Student: What surface does this binder cover? The target is a PIN domain-containing protein from Gammaproteobacteria.

Target: MSDNHRFADSNVLIYAVDVDSPKKQIAIPLLLTGPLISTQVVNECSNVLRKKFQLDYTRIAEIIDNYLKTVTVVPVTMQTINIAWKMGEKYGYSYYDSLVIASALENDCTIFYSEDLQHGQVIENRLRIENPFLSS

Starting binder: MDEKEIERLEALGKILEERGMSFEEIKKVLEGAKKRGINVEALEKFTDQFPKIKERLEKALKAVNQ

Predicted starting complex, target first:
Amino acid sequence: MSDNHRFADSNVLIYAVDVDSPKKQIAIPLLLTGPLISTQVVNECSNVLRKKFQLDYTRIAEIIDNYLKTVTVVPVTMQTINIAWKMGEKYGYSYYDSLVIASALENDCTIFYSEDLQHGQVIENRLRIENPFLSS
Amino acid sequence: MDEKEIERLEALGKILEERGMSFEEIKKVLEGAKKRGINVEALEKFTDQFPKIKERLEKALKAVNQ
Repeated sequence: MSDNHRFADSNVLIYAVDVDSPKKQIAIPLLLTGPLISTQVVNECSNVLRKKFQLDYTRIAEIIDNYLKTVTVVPVTMQTINIAWKMGEKYGYSYYDSLVIASALENDCTIFYSEDLQHGQVIENRLRIENPFLSS
Repeated sequence: MDEKEIERLEALGKILEERGMSFEEIKKVLEGAKKRGINVEALEKFTDQFPKIKERLEKALKAVNQ
């Protein structure tokens, strides 16, 4: 019974795949509950695996595929980008943070898992930022 | 147990096996999964699917499910 009201930011997936991260004990179980991620989250994770761990793309695909079995991946579209421009202007987020927030809003999520954004902030009166790494 | 729960448990086992995790790392991930409501006790039924970590996984499951 997946809960598709929750969206996971790029750092959640990155910590889950990072062999050295002590936060994988939180990130892996969270992703297995089946939150949404976007194609932008997958892009950012792929780039980290390529640059930090120097993996070839065949290996990157294998690692990420293990999580695609439980998470739902939504596409970034021009509609997503238009929302991202509005959210970035309104809240002062970086462009890529704005893009991931826009994906969560577009898909009617109510919880956004993020380490870097302000825990407890409610965006657009409906999307609550929750830092899952604060209470270990 | 429904299809989604089975998929979740199989994904967990595969992630643990692919990562080559130690007993302590497996135990911590299973504890986190249990906290999130994943039925890790049921994973005991699938340990034969993960031969590279079977003994470590079984030991960790016993410790977590005490």

Tutor: A mostly helical patch, with target Ile28, Pro29, Leu32 and Tyr67 bordered by polar Lys24, Arg59 and Asn66. All structures and binding outcomes here are predictions, with no measurements behind them. Changes are always to the binder.

Student: Does Arg8Leu/Arg19Met/Met21Phe damage binding?

Tutor: It does; predicted binding suffers badly, and no reliable pose emerges. Binder Arg8 hydrogen-bonds to the target backbone at Leu32, and Arg19 at Ala16 and Asp18, while Met21 rests against target Lys24. The greasy replacements cannot supply such side-chain bonds, though blame can't be separated.

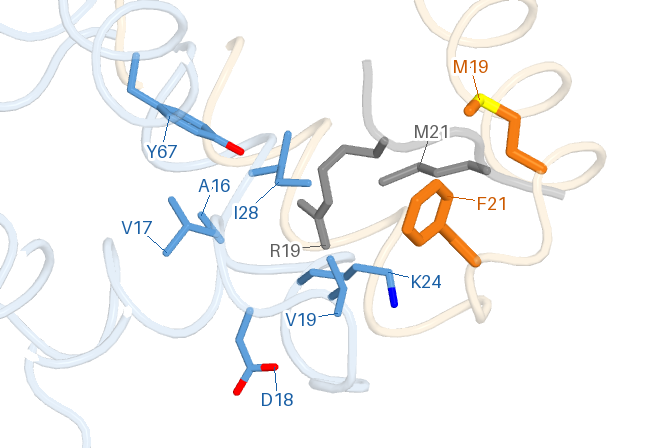
Arg19Met/Met21Phe overlaid on the earlier pose near target Ala16, Asp18 and Lys24, with old side chains gray, new ones orange and target residues blue. In every panel, a dashed line is a polar contact in that particular model; the description keeps to bonds found in a majority of the models.

Student: Suppose someone swaps in Arg19His. Is that an upgrade?

Tutor: Yes, a predicted upgrade, and it becomes the baseline. Histidine gives up the bond to target Asp18 but keeps the one to Ala16, and nestles against Val17 as well as Val19. Removing a positive charge near target Lys24 may also help.

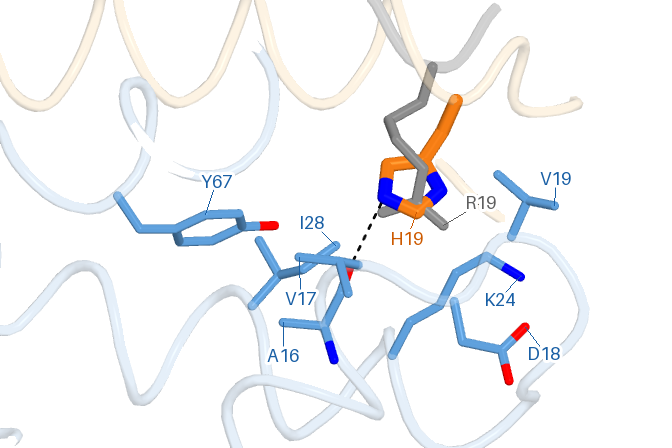
Arg19His near target Ala16, Val17, Val19 and Lys24.

Student: Can I order Glu10Gln/Glu18Asp/Phe46Ile without losing binding?

Tutor: Yes, predicted binding holds steady, so the baseline stays. The shorter binder Asp18 keeps the salt bridge to target Arg59 but loses the hydrogen bond to Asn66. The other positions make no lasting target contact.

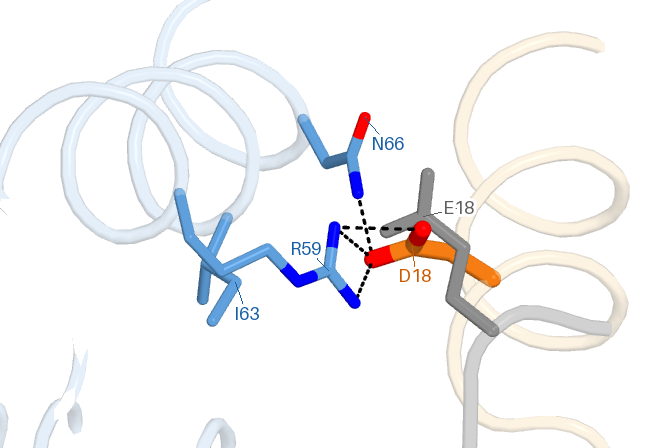
Glu18Asp near target Arg59 and Asn66.

Student: What happens with Ala11Arg/Glu25Arg/Ile38Ala?

Tutor: Binding is expected to weaken sharply, with no dependable pose. Binder Glu25 pairs with target Lys24, which arginine could repel. Alanine offers target Leu32 less surface than Ile38 does, and Arg11 adds bulk at the interface edge. Any could contribute.

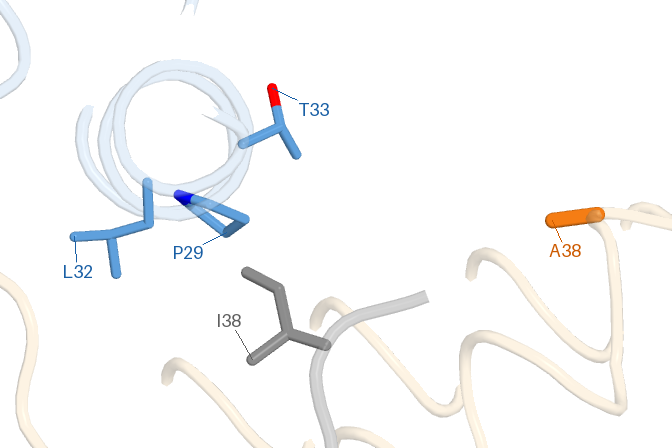
Ile38Ala overlaid on the earlier pose near target Pro29, Leu32 and Thr33.

Student: Assess whether Leu16Phe harms binding.

Tutor: It doesn't; predicted binding is stable, and the baseline stands. Neither side chain engages the target, although binder Lys14 loses its packing against target Asn66, and Ile15 against target Ile28.

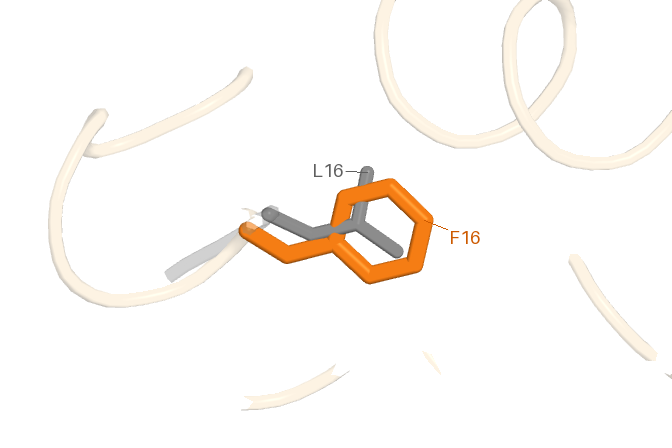
Leu16Phe, with no target residue close enough to draw.

Student: Would Arg8Ser be an upgrade?

Tutor: No, a predicted downgrade. Serine still bonds to the backbone of target Leu32 but loses arginine's packing against Leu32 and Thr70. The long side chain seems to matter beyond its hydrogen bond.

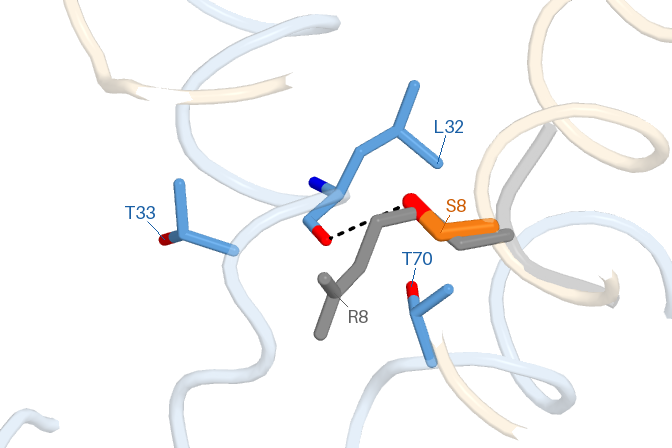
Arg8Ser near target Leu32 and Thr70.

Student: Is Glu18Asp/Phe23Tyr/Lys52Ser safe to order?

Tutor: Yes, predicted binding improves, and all three changes enter the baseline. Here binder Asp18 holds both target Arg59 and Asn66, as glutamate did, and binder Ala33 regains a contact with target Pro29 lost in the Arg19His mutant. Tyr23 and Ser52 don't engage the target. Since Asp18 also appears in an earlier neutral mutant, it can't take sole credit.

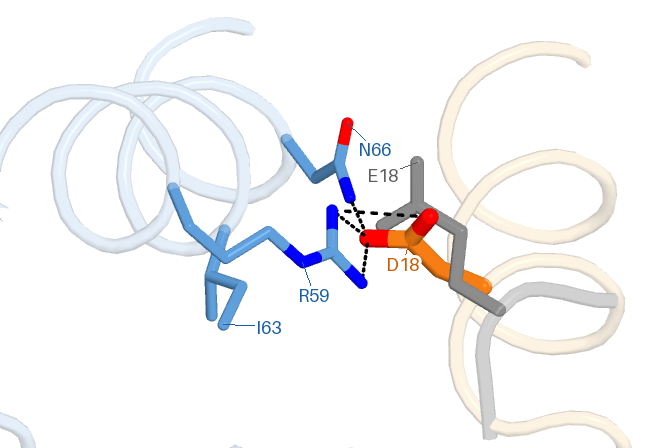
Glu18Asp beside target Arg59, Ile63 and Asn66.

Student: Suppose Glu7Lys is introduced. What happens?

Tutor: Little predicted change, so it isn't kept. Glutamate only grazes target Lys69, and lysine makes no lasting contact, which may be why reversing the charge matters little.

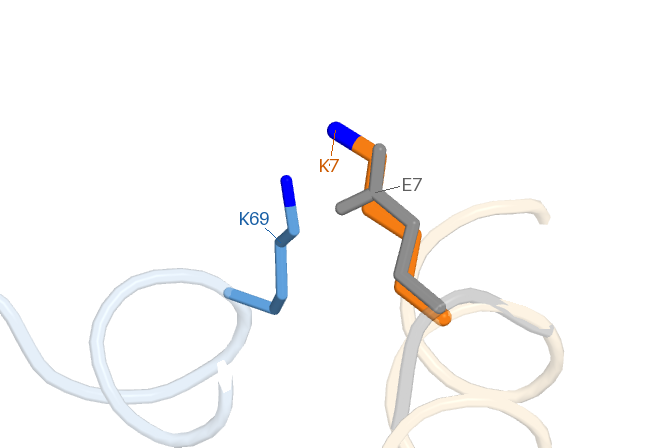
Glu7Lys near target Lys69.

Student: Does Ile6Lys/Phe46Ile/Thr47Ala damage binding?

Tutor: It does; predicted binding suffers. None of these positions engages the target before or after, so contacts don't explain it. An effect on the binder's own fold is possible.

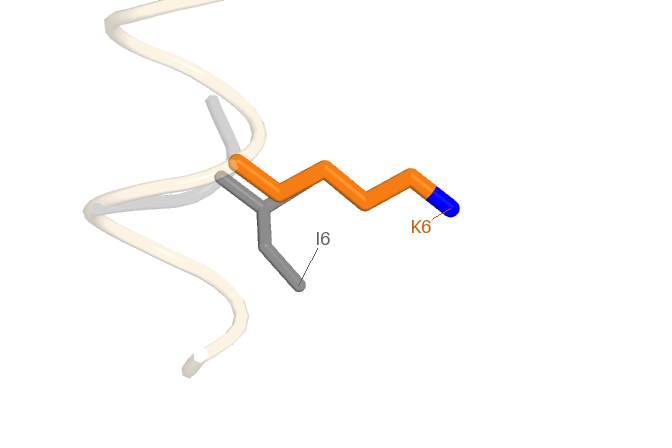
Ile6Lys, with no target residue within drawing range.

Student: Suppose someone swaps in Glu7Gln/Ile15Tyr/Glu25Tyr. An upgrade?

Tutor: No, a large predicted downgrade. Binder Tyr15 keeps target Ile28 and Tyr67 but trades Asn66 for Leu32. Tyr25 leans on target Gln25, giving up the Lys24 salt bridge, while Gln7 stays clear. Binder Asp18 and His19 also lose their hydrogen bonds, suggesting the bulky rings disturb the fit.

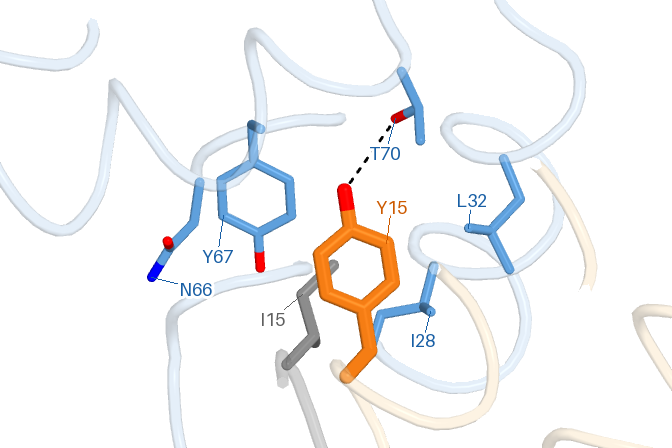
Ile15Tyr near target Ile28, Leu32, Asn66 and Tyr67.

Student: Can I order Glu7Lys/Ile15Leu/Asp18Ala without worry?

Tutor: No, predicted binding drops steeply. Binder Ala18 loses the salt bridge to target Arg59 and the bond to Asn66, and Leu15 trades target Ile28 for Leu32. Glu7Lys is neutral alone, so those two are the likelier causes.

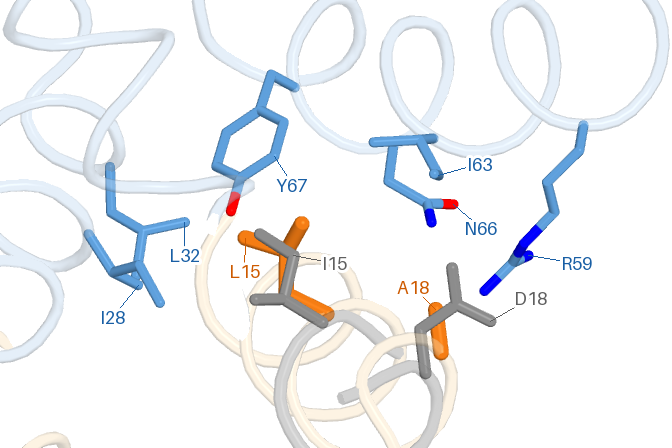
Ile15Leu/Asp18Ala near target Ile28, Leu32, Arg59 and Asn66.

Student: What would Ile38Met do?

Tutor: It would probably weaken binding greatly. Methionine still meets target Leu32, but binder Arg8 stops packing there and Ala33 leaves target Pro29. Isoleucine's compact, branched shape may help seat these other contacts.

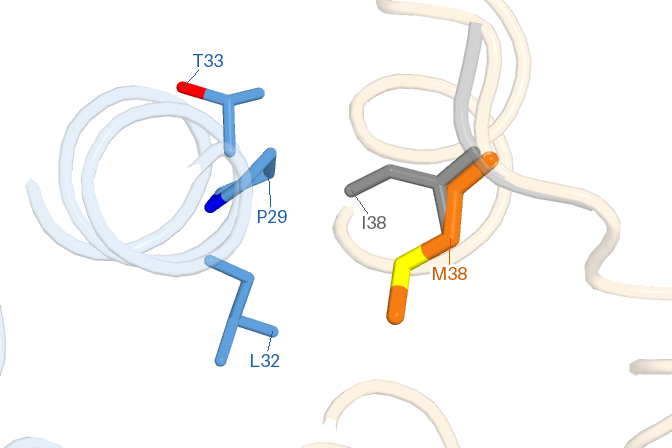
Ile38Met near target Pro29, Leu32 and Thr33.

Student: Assess whether Arg8Met/Lys28His/Ile38Met hurts binding.

Tutor: It does; predicted binding suffers badly. Binder Met8 keeps target Thr70 but loses both the bond and the packing at Leu32, which Met38 now only brushes. His28 retains lysine's contact with target Gln25. Ile38Met is very costly alone, so the others' share is unclear.

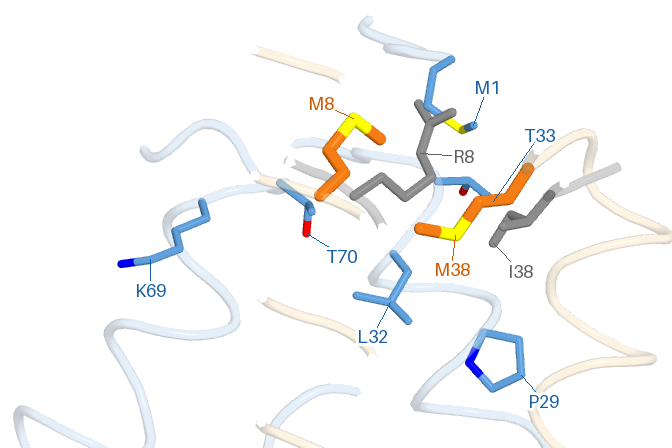
Arg8Met/Ile38Met near target Leu32 and Thr70.

Student: Would His19Leu/Lys28Asn/Ala33Leu be an upgrade?

Tutor: No, a large predicted downgrade, with no trustworthy pose. Leucine cannot make histidine's bond to target Ala16, asparagine has less reach toward target Gln25, and binder Leu33 might crowd target Pro29. These effects aren't separable.

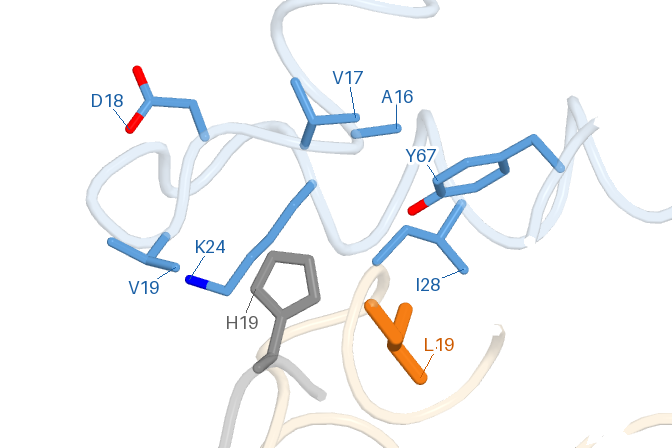
His19Leu overlaid on the earlier pose near target Ala16, Val17 and Val19.

Student: Can I order Ile15Met/Ala33Lys/Ile38Asp without losing binding?

Tutor: No, predicted binding plunges, and the pose is uncertain. The changes put charges beside nonpolar target Pro29 and Leu32, plausibly a poor match, and replace the branched side chain touching target Ile28, Asn66 and Tyr67 with a flexible one.

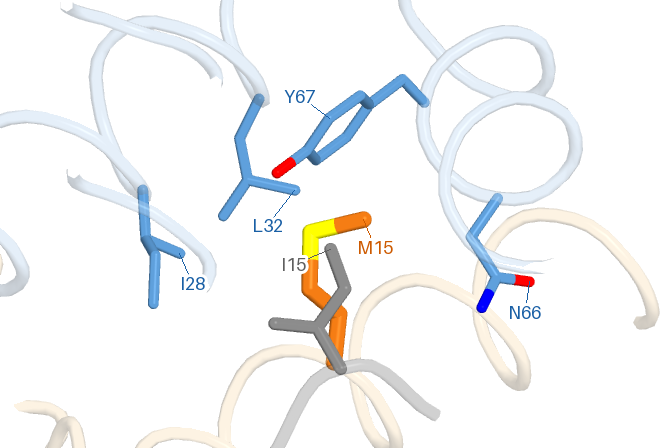
Ile15Met near target Ile28, Asn66 and Tyr67.

Student: Suppose Arg8Glu is introduced. What follows?

Tutor: Binding is expected to weaken severely, leaving no reliable pose. Arginine probably donates its hydrogen bond to target Leu32's backbone carbonyl. Glutamate cannot donate, and has less length to lay against target Leu32 and Thr70.

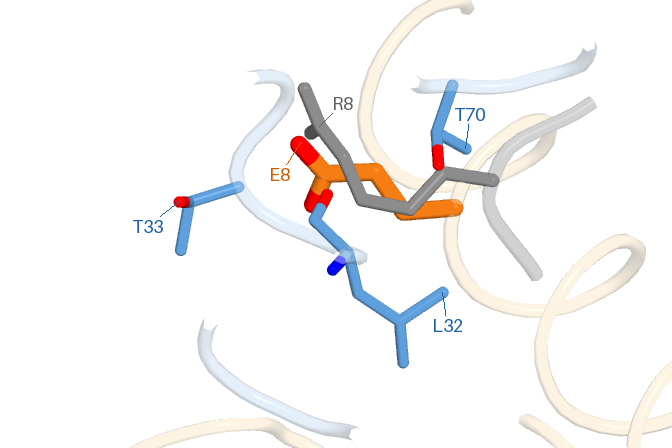
Arg8Glu near target Leu32, Thr33 and Thr70.

Student: Does Arg36Lys damage binding?

Tutor: It does; predicted binding suffers. Lysine keeps the charge and still lies against target Pro29, Leu30 and Thr33, but binder Ala33 loses target Pro29. Arginine's broad, flat tip may fit better, though the contacts say little.

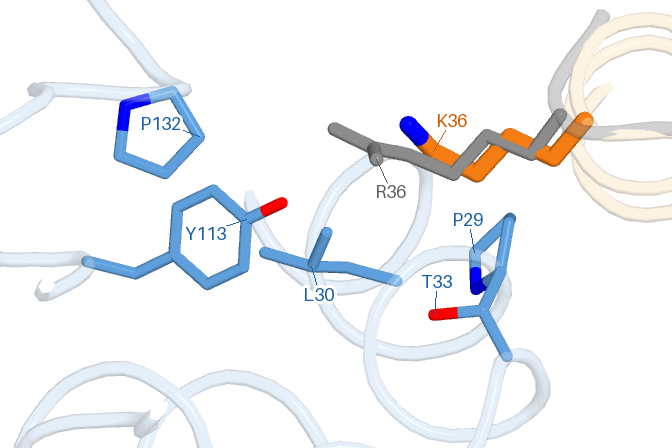
Arg36Lys near target Pro29, Leu30 and Thr33.

Student: Suppose someone swaps in Ile38Leu. Is that an upgrade?

Tutor: No, a predicted downgrade, though milder than with methionine. Leucine touches target Leu32, yet binder Arg8 again loses its packing there, and Ala33 its contact with target Pro29. Since leucine and isoleucine are isomers, shape appears to matter.

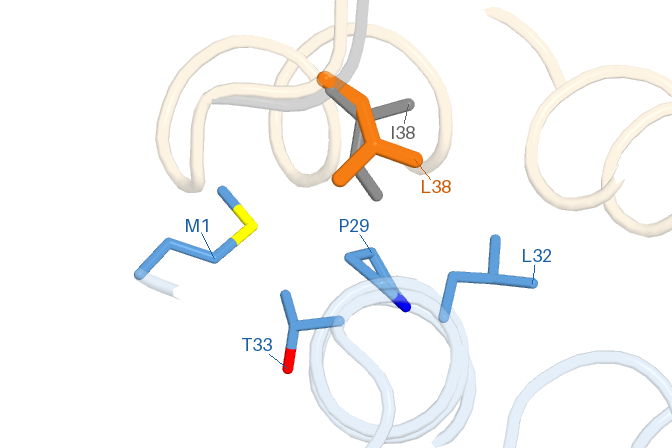
Ile38Leu near target Pro29 and Leu32.

Student: Is Arg8His/Lys28Pro/Gly32Gln safe to order?

Tutor: No, predicted binding falls sharply, with no credible pose. Histidine lacks arginine's reach toward target Leu32 and Thr70, proline may disrupt the binder helix facing target Gln25, and glutamine adds bulk where glycine skims target Pro29. No single cause is isolated.

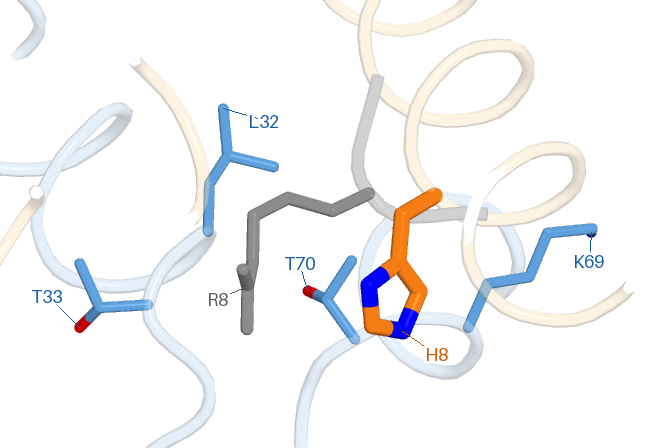
Arg8His near target Leu32 and Thr70.

Student: Which design comes out best?

Tutor: The one carrying Glu18Asp/Arg19His/Phe23Tyr/Lys52Ser. It has a confidently modelled interface and is predicted to bind far better than the start.

Final binder: MDEKEIERLEALGKILEDHGMSYEEIKKVLEGAKKRGINVEALEKFTDQFPSIKERLEKALKAVNQ

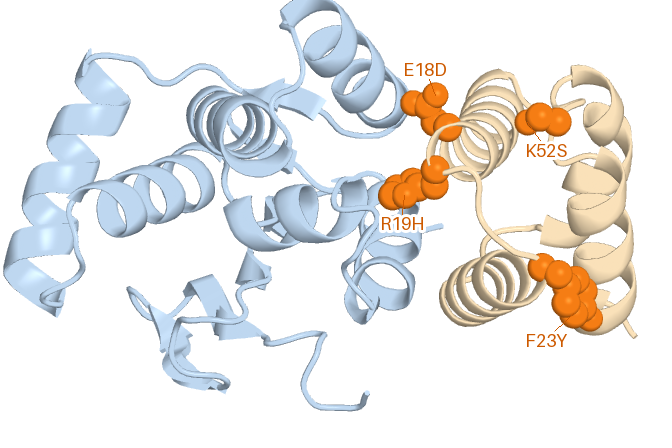
The whole final complex, with the target pale blue, the binder pale orange and side chains differing from the start as orange spheres.

Student: So what does this target want from a binder?

Tutor: The predictions favor close packing around target Leu32 and Pro29. At binder position 38 that means isoleucine over leucine or methionine. Position 8 favors arginine, which both bonds and packs, and position 36 prefers arginine to lysine. At position 19, histidine beats arginine, bonding to target Ala16 while touching Val17 and Val19.

They also favor keeping binder Ile15 against target Ile28 and Tyr67, a small Ala33 by target Pro29, and acids at binder positions 18 and 25 facing target Arg59 and Lys24, though that evidence comes from combined changes. Binder Leu12, Met21, Lys28 and Val29 complete the modelled interface. Avoid stripping those acids, putting charge against the nonpolar patch, or assuming that a similar side chain or a change away from the interface is harmless.